The target was a chorismate mutase domain-containing protein.

Target sequence: MPEPKDSIGRQQQIRQEDSAAIDQQIARLEEDIRRLKIDFDIYFNGGSKRAPHEARGRVEAQIKKLSDNRSLNYAQRYLLTSIISRYHSYRELWRRIMKERNEPFF

Starting nanobody, numbered sequentially along the chain: ELQLVESGGGLVQAGGSLTVSCAASGFTFRFWPMGWSRQAPGKERELVAYIFKAASANYEDTVKGRFTISRDNAKNTLYLQMNSLKPEDTAMYYCARFKNGPGREAYWGQGTQVTVSG

Backbone model:
């Protein structure tokens, strides 16, 4: 049984390492969303010349990457869903402001 | 229908305080940066302060520490609290709505006169 036990133990350690990496990706996404909200607030105040759409695109790519990841456990999926919901609320507010100001938002 | 109506101007002695207000209507007030400009006789209009959210208030250097801009988005009202007033603060004070920041497209009110004597 050493090889089956070794194989099982190695599989459990790989899953633990994958889960820790996923936790780090979710934490990074939440921080990047927080930063993006600040950058939009700066833009709406006239503190920058361009809306931060490049950074928004990177956040949305992170969301897609995590959403497509089949290895998220239940707690990770629940947390991700809540973060995505909060992000979409921010995005809708930004869209409404930019529409009223006659600015493009894609 | 867009309107900006200033009020609260008047005569005040040097060292005194005064608050001017601006009632806004005809647009979604919380979506726009707002500010105050002033024009003294024989001078060009100059930006005094502007604000979108409270943490991002900006001031002209000569009024920093003396003037405070604020807004009440529930009442569609913009404020300028002016303390330690000096004769050189004498001007017509205009409420303004800006597109993205100062020096951009703006809509102005009719103004309220502030006169500082002494």
């Amino acid at each position: 049984m050493p090889e089956p036990k070794d194989s099982i133990g190695r599989q459990q350690q790989i899953r633990q390492e994958d889960s820790a990496a996923i936790d780090q990706q979710i934490a990074r996404l939440e921080e990047d969303i927080r930063r993006l909200k600040i950058d939009f607030d700066i833009y709406f105040n006239g503190g920058s010349k361009r809306a931060p759409h490049e950074a928004r695109g990177r956040v949305e790519a992170q969301i897609k990457k995590l959403s497509d990841n089949r290895s998220l456990n239940y707690a990770q999926r629940y947390l991700l869903t809540s973060i995505i919901s909060r992000y979409h609320s921010y995005r809708e507010l930004w869209r409404r402001i930019m529409k009223e100001r006659n600015e493009p938002f894609f | 229908e867009l309107q900006l109506v200033e009020s609260g101007g008047g005569l005040v002695q040097a060292g005194g305080s005064l608050t001017v207000s601006c009632a806004a209507s005809g647009f979604t007030f919380r979506f726009w940066p707002m500010g105050w400009s002033r024009q003294a006789p024989g001078k060009e209009r100059e930006l005094v302060a502007y604000i979108f959210k409270a943490a991002s208030a900006n001031y002209e250097d000569t009024v920093k520490g003396r003037f405070t801009i604020s807004r009440d988005n529930a009442k569609n009202t913009l404020y300028l609290q002016m303390n330690s007033l000096k004769p050189e603060d004498t001007a017509m004070y205009y409420c303004a709505r800006f597109k993205n920041g100062p020096g951009r497209e703006a809509y102005w009110g009719q103004g309220t006169q502030v006169t500082v004597s002494g």

All structures and binding effects described here were computed, not measured.

Trial 1 made the mutation Asn100Val in the nanobody's CDR3, and computed binding went down. Asn100 had formed a backbone-to-backbone hydrogen bond with Gly46 in a target loop, and its side chain had bonded to Arg101 on a target helix. Valine has no polar side-chain group and branches close to the backbone, so it may have disturbed both interactions. The variant could not be placed reliably on the target, and the starting design was kept.

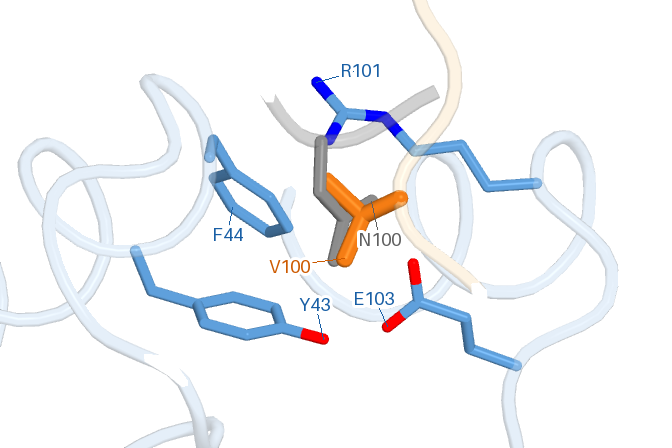
Asn100Val laid onto the earlier design's pose, with the old side chain in gray, the new one in orange and target residues Tyr43, Phe44, Arg101 and Glu103 in blue. Here and below, any dashes link polar atoms that lie close in one sampled model; some don't hold up in repeat predictions, and the text doesn't count them.

Trial 2 combined Phe31His in CDR1 with Lys53Arg and Ser56Val in CDR2, and came out behind in the prediction. Phe31 had rested against a helical patch formed by the target's Leu93, Arg96, Ile97 and Glu100. Lys53 had made a salt bridge with target Asp41, and Ser56 a hydrogen bond with target Asn45. Arginine preserves the charge, but histidine is more polar than phenylalanine and valine lacks serine's hydroxyl. With no dependable model of the complex, these possible costs could not be separated.

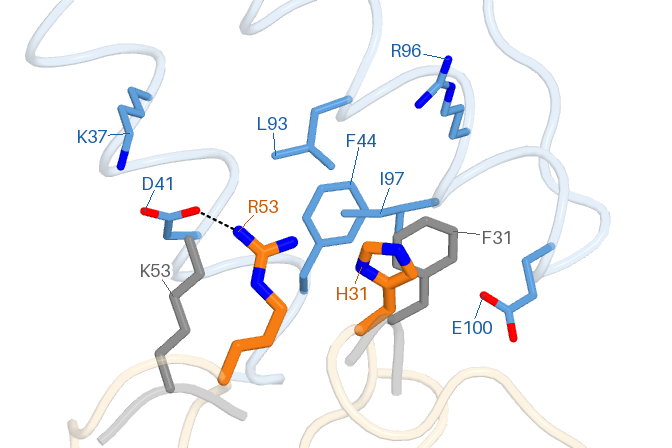
Phe31His and Lys53Arg with target residues including Lys37, Asp41, Leu93 and Ile97.

In trial 3, the CDR2 mutation Tyr50Arg was predicted to be damaging. Tyr50 had lain against the target's Asn45 and hydrogen-bonded to its backbone. Arginine can also donate hydrogen bonds, but its flexible, charged chain was probably a poor substitute for a rigid ring holding a hydroxyl in place. Its own position remained uncertain.

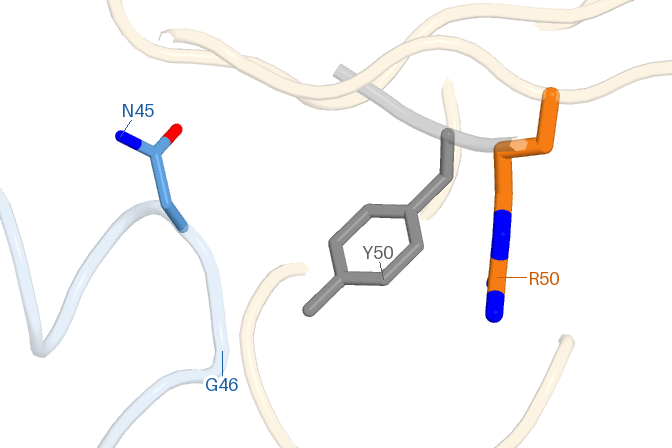
Tyr50Arg beside target residues Asn45 and Gly46.

Trial 4 introduced Phe52Ser in CDR2 with Lys99Val and Asn100Gly in CDR3. Predicted affinity fell. Phe52 had packed against the target's Phe44 and Asn45, while Lys99 and Asn100 had both hydrogen-bonded to target Arg101. The mutations removed an aromatic surface and two polar side chains at once. Any of these losses could have mattered, and no trustworthy pose emerged to distinguish them.

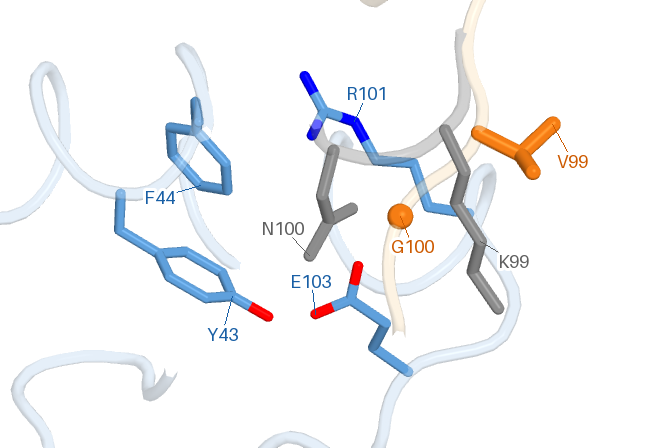
Asn100Gly and Lys99Val laid onto the earlier pose, near target Tyr43, Phe44, Arg101 and Glu103.

Trial 5, with Trp32Tyr in CDR1 alongside Lys53Met and Asn100Phe, was inferior by the score to the starting design. Trp32 had hydrogen-bonded to the target's Glu100 and packed against both that residue and Arg101. Tyrosine offers a smaller ring with its donor in a different place, and phenylalanine cannot reproduce the side-chain hydrogen bond of Asn100. Both were plausible liabilities, although the variant's binding geometry was unresolved.

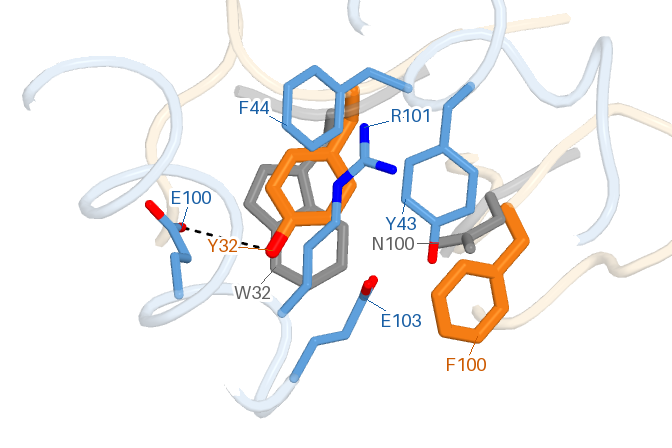
Asn100Phe and Trp32Tyr with target Tyr43, Phe44, Glu100 and Arg101.

Trial 6 combined Pro33Asn in CDR1 with Lys53Met and Asn100Gly, and computed binding went up. Pro33 had leaned on the target's Arg101, whereas Asn33 hydrogen-bonded to the backbone of target Phe44. Lys53 had paired with target Asp41 but also sat near the positive charge of target Lys37. Methionine gave up both the attraction and the repulsion, and packed against the target's hydrophobic Ile97. Gly100 only grazed the target. Elsewhere, nanobody Thr28 gained packing against target Glu100, and Phe52 lost its packing against target Phe44.

Lys53Met and Asn100Gly had each appeared in a losing combination, which made the new hydrogen bond an attractive explanation, but Pro33Asn was not tested alone. All three mutations were carried forward in the best design so far.

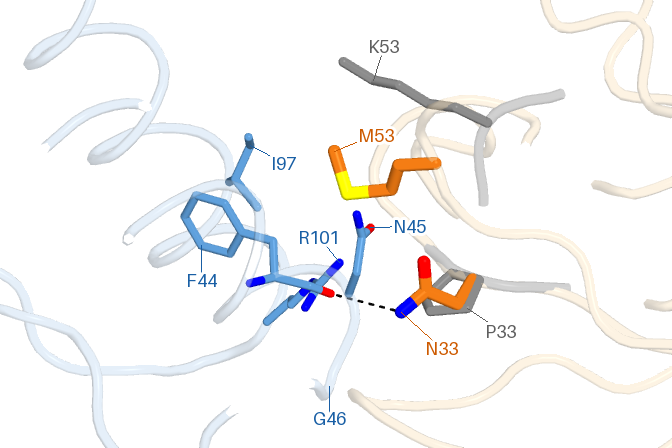
Lys53Met and Pro33Asn, with the old binder laid onto the new pose, near target Phe44, Asn45, Ile97 and Arg101.

Trial 7 applied Trp32Tyr, Lys99Ile and Gly100Phe to this design, and predicted affinity fell sharply. Trp32 had still been seated on the target's Glu100 and Arg101, while Lys99 had bonded to the backbone of Arg101 and lain against target Glu103. An isoleucine side chain cannot make that bond, and phenylalanine adds considerable bulk where glycine had none. No reliable complex was obtained to show which change mattered most.

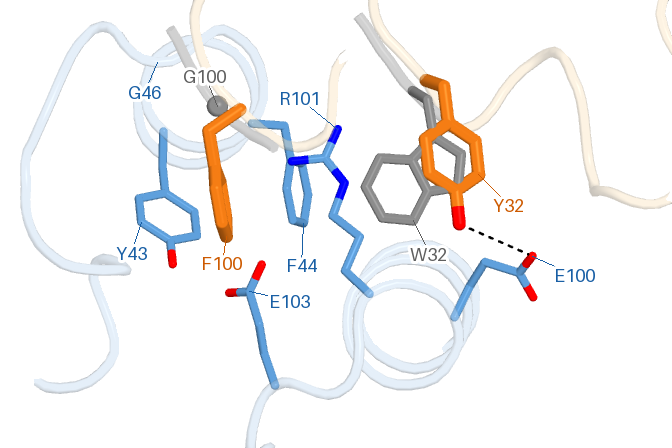
Gly100Phe and Trp32Tyr among target residues including Phe44, Gly46, Glu100 and Arg101.

In trial 8, Asn33Lys, Lys99Tyr and Gly100Asn together came out far behind in the prediction. Lysine at position 33 may have been too long to preserve the bond to the backbone of target Phe44, and it could have brought positive charge near target Arg101. Tyrosine replaced the lysine that had bonded to the Arg101 backbone, while Gly100Asn simply restored the starting residue. The new contacts could not be established.

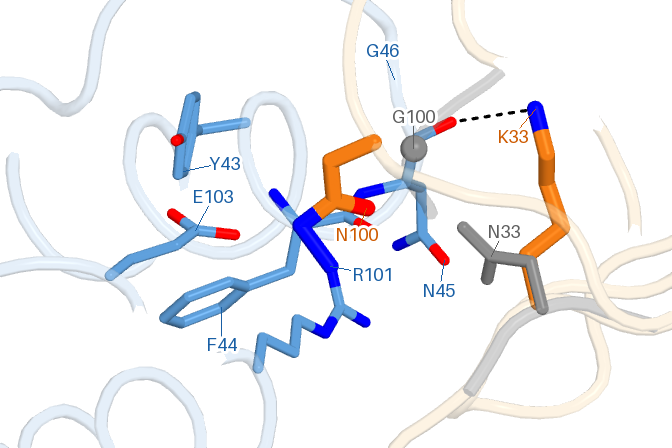
Gly100Asn and Asn33Lys near target Tyr43, Phe44, Asn45, Gly46 and Arg101.

Trial 9 joined Thr28Ser in CDR1 to Trp32Tyr and Lys99Val, a set predicted to be severely damaging. Thr28 had held the target's Glu100 through backbone and side-chain hydrogen bonds as well as packing. Serine keeps the hydroxyl but loses a methyl group. Since Trp32 and Lys99 had engaged the same stretch of the target, from Glu100 to Glu103, the three changes may have loosened it together. The variant had no well-defined pose.

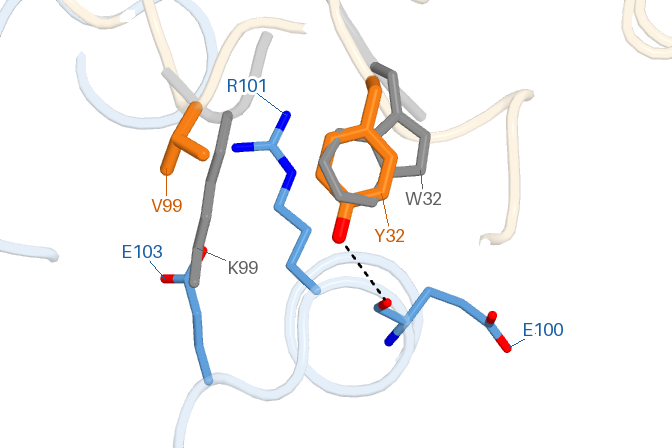
Trp32Tyr and Lys99Val beside target Glu100, Arg101 and Glu103.

Trial 10 introduced Phe52Met in CDR2 with Gly100Asn and Arg104Asp in CDR3, and was superior by the score. Met52 packed against the target's Asn45, as phenylalanine had, and the backbones of the neighboring Met53 and Ala54 gained hydrogen bonds to that same residue. A more flexible side chain may have let CDR2 settle around it.

The CDR3 contacts explained little. Asn100 only brushed the target, like the glycine before it, and Asp104 made no consistent contact where arginine had skimmed target Lys49. Removing a positive charge near that lysine might have helped, but no mutation could be credited individually. All three entered the best design so far.

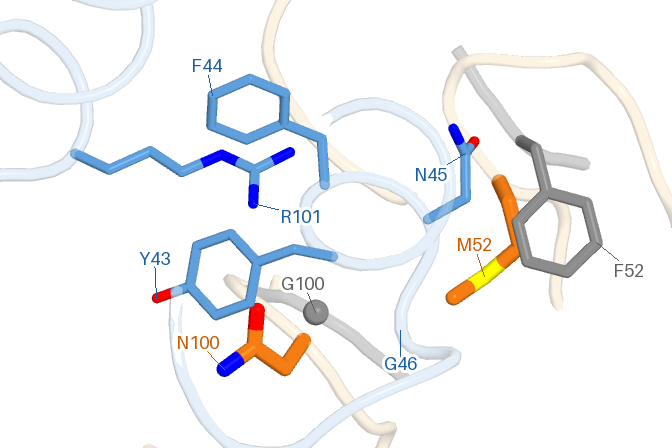
Gly100Asn and Phe52Met with target Tyr43, Phe44, Asn45, Gly46 and Arg101.

With Phe31Tyr, Met52Trp and Asn100Asp in trial 11, computed binding went down steeply. Tyrosine added a hydroxyl to a ring that had lain against the target's hydrophobic Leu93 and Ile97. Tryptophan added bulk where CDR2 met target Asn45, and aspartate put a charge at a position of only light contact. Burial of a polar group or crowding could have been responsible, but the model was too uncertain to tell.

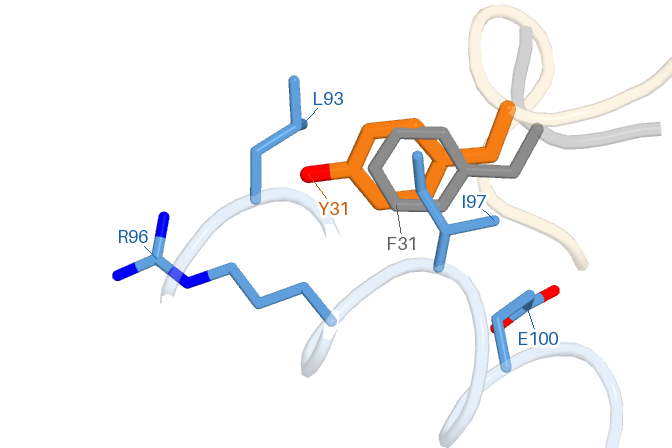
Phe31Tyr with target Leu93, Arg96, Ile97 and Glu100.

Trial 12 made the single CDR2 mutation Ala54Gly, and predicted affinity fell. Glycine retained alanine's backbone hydrogen bond to the target's Asn45, so the contacts did not explain the result. One possibility is that glycine's extra freedom made the loop more costly to hold in its bound shape. Ala54 was kept.

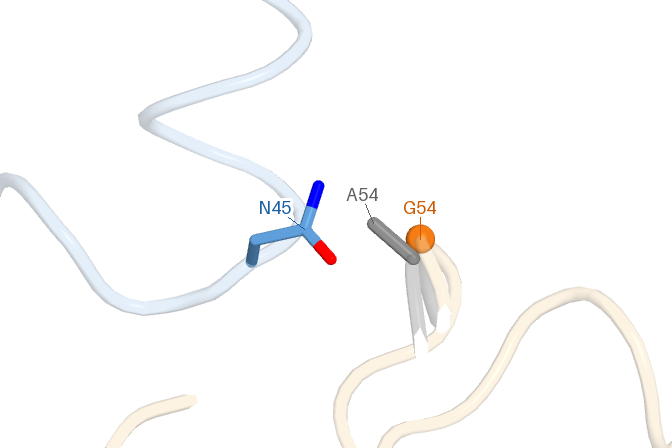
Ala54Gly beside target Asn45.

Trial 13 combined Asn33Asp, Ala54Ile and Asn100Tyr, and was far inferior by the score. Asn33 had bonded to the backbone of the target's Phe44, probably as a donor to the carbonyl oxygen, a role that charged aspartate cannot fill. The other mutations enlarged residues lying near target Asn45 and Gly46. Without a credible pose, a lost bond could not be distinguished from crowding.

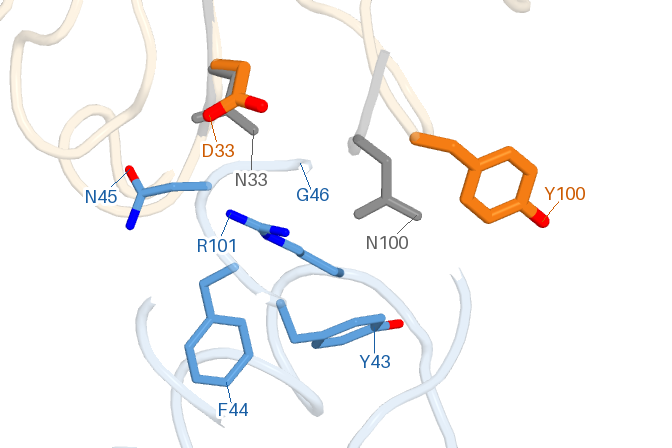
Asn100Tyr and Asn33Asp laid onto the earlier pose, near target Phe44, Asn45, Gly46 and Arg101.

Trial 14 tested Lys99Val alone, and it was predicted to be highly damaging. In the best design so far, Lys99 used its own backbone to hydrogen-bond to the target's Arg101 and packed against both Arg101 and Glu103. Short, branched valine may have lacked the reach for this packing or altered the shape of CDR3, and it removed a positive charge near the glutamate. Although its placement was unclear, this trial isolated a cost that earlier combinations had only suggested.

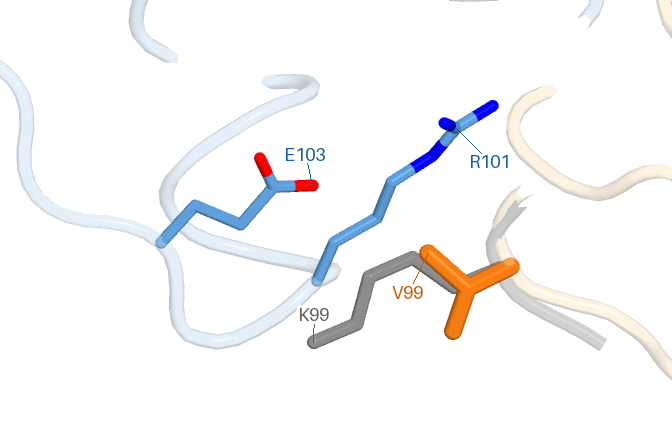
Lys99Val beside target Arg101 and Glu103.

In trial 15, Asn33Glu made computed binding go down by a wide margin. Glutamate is longer than asparagine and has no amide to donate a hydrogen bond to the backbone of target Phe44. The complex could not be modelled with confidence, but the result suggested that this position suited a short, neutral donor, consistent with the combinations containing lysine or aspartate there.

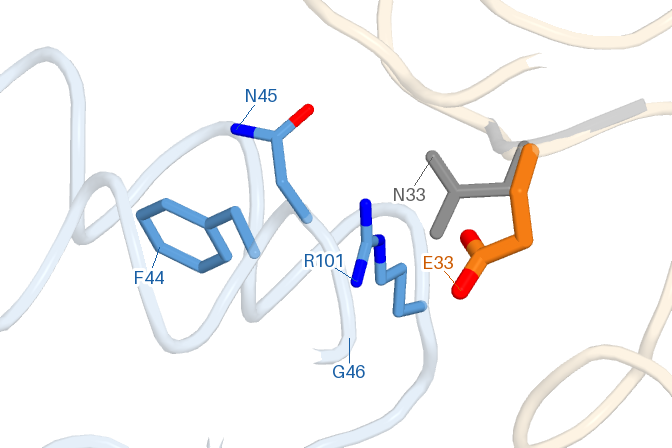
Asn33Glu laid onto the earlier pose, with target Phe44, Asn45, Gly46 and Arg101.

Trial 16 changed CDR1 through Thr28Leu, Phe31Trp and Asn33Asp, and came out far behind in the prediction. Leucine removed the hydroxyl that had bonded to the target's Glu100. Tryptophan demanded more room on the patch around target Leu93 and Ile97, and aspartate again removed the likely donor to target Phe44. Each was a possible cause, and no settled structure was available to rank them.

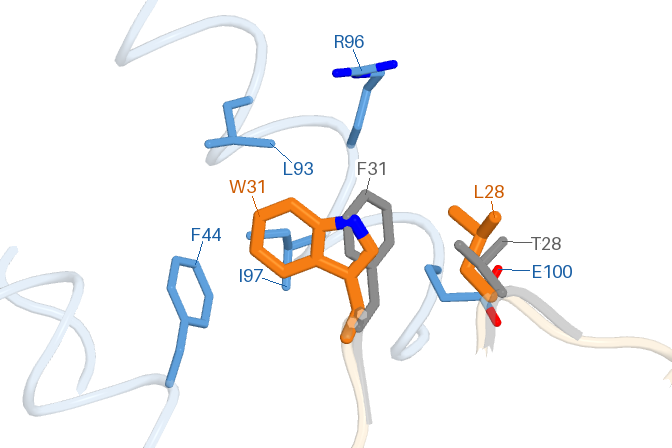
Phe31Trp and Thr28Leu laid onto the earlier pose, near target Leu93, Arg96, Ile97 and Glu100.

Trial 17 made the single CDR2 mutation Met52Ala, and predicted affinity rose sharply. Despite its size, alanine still packed against the target's Asn45. Nanobody Asn33 now packed there too, Tyr50 recovered the hydrogen bond to the Asn45 backbone seen in the starting design, and Asn100 bonded to the backbone of target Ser48. Lys99, meanwhile, lost its bond and packing with target Arg101.

The small side chain probably allowed the surrounding loops to fit more closely. Serine, also small, had appeared here in the losing trial 4, but it is polar and came with two other mutations in a different background. Ala52 became part of the best design so far.

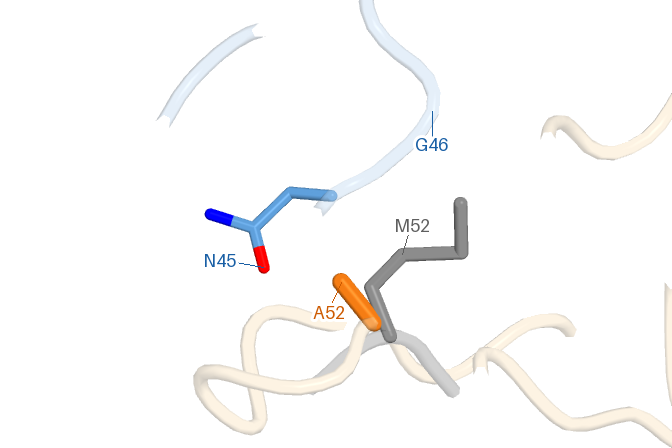
Met52Ala beside target Asn45 and Gly46.

Trial 18 introduced Trp32Glu, Asn33Thr and Tyr50Gln, and computed binding went down greatly. Glutamate replaced the ring that had covered the target's Glu100 and Arg101, and may have been repelled by Glu100. Threonine and glutamine can both form hydrogen bonds, but their geometry might not have preserved those made to the backbones of target Phe44 and Asn45. The variant's actual contacts remained undetermined.

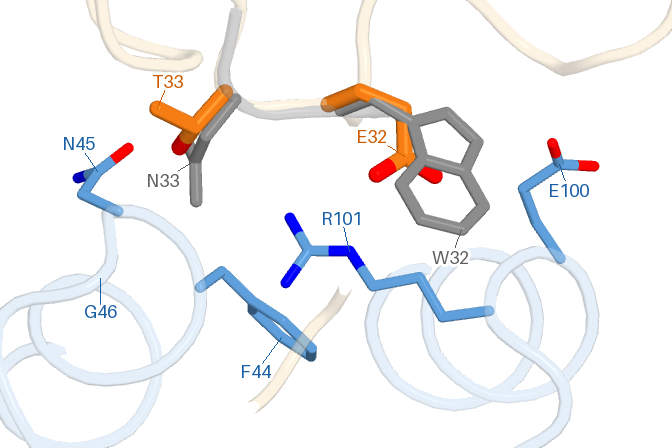
Asn33Thr and Trp32Glu laid onto the earlier pose, near target Phe44, Asn45, Glu100 and Arg101.

Trial 19 combined Phe31Leu, Tyr50Leu and Asn100Glu, and was far inferior by the score. Leucine kept position 31 hydrophobic but lacked the broad ring that had lain on the target helix. At position 50 it removed the hydroxyl bonded to target Asn45, while glutamate replaced the amide bonded to target Ser48. No convincing pose was found, and the loss could not be assigned to one mutation.

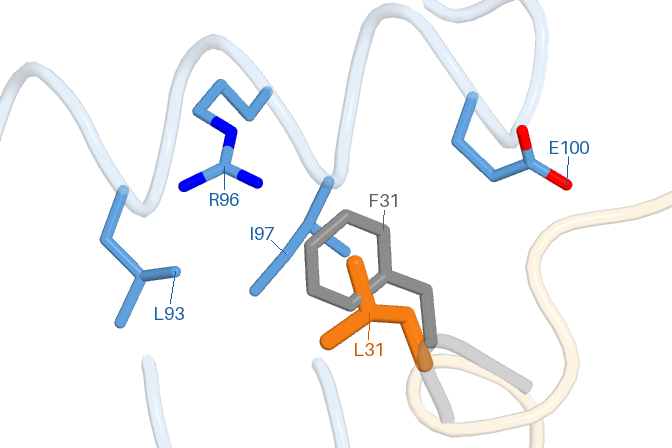
Phe31Leu laid onto the earlier pose, with target Leu93, Arg96, Ile97 and Glu100.

The best design overall came from trial 17. It carried Pro33Asn, Phe52Ala, Lys53Met and Arg104Asp, with position 100 back at its original asparagine. It came out far ahead of the starting nanobody in the prediction, and its interface was modelled with confidence.

Final sequence: ELQLVESGGGLVQAGGSLTVSCAASGFTFRFWNMGWSRQAPGKERELVAYIAMAASANYEDTVKGRFTISRDNAKNTLYLQMNSLKPEDTAMYYCARFKNGPGDEAYWGQGTQVTVSG

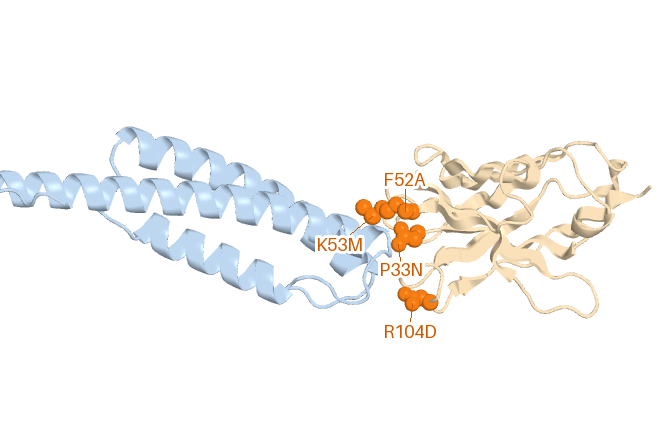
The whole final complex, with the target in pale blue, the nanobody in pale orange and the side chains that differ from the start as orange spheres.

The predictions favored a binder that engaged two parts of this target. On the helical surface from Leu93 to Arg101, CDR1 supplied a hydroxyl at Thr28, a nonpolar aromatic ring at Phe31 and a large aromatic donor at Trp32, while CDR2 added the flexible, hydrophobic Met53 against target Ile97. Around the target's Phe44, Asn45 and the following loop, the favored side chains were neutral hydrogen-bond partners for the target backbone: Asn33, Tyr50 and Asn100. Single mutations supported alanine over methionine at position 52 and over glycine at position 54, in a loop whose backbone bonded to target Asn45.

The clearest changes to avoid, each predicted to be damaging alone, were glutamate at binder position 33, arginine at 50, glycine at 54 and valine at 99 or 100. Lys99 therefore seemed worth keeping, although it was not among the final contacts. Every replacement of Thr28, Phe31 or Trp32 also came out behind, but always alongside other mutations, so the predictions favored preserving that group without establishing how much each residue contributed.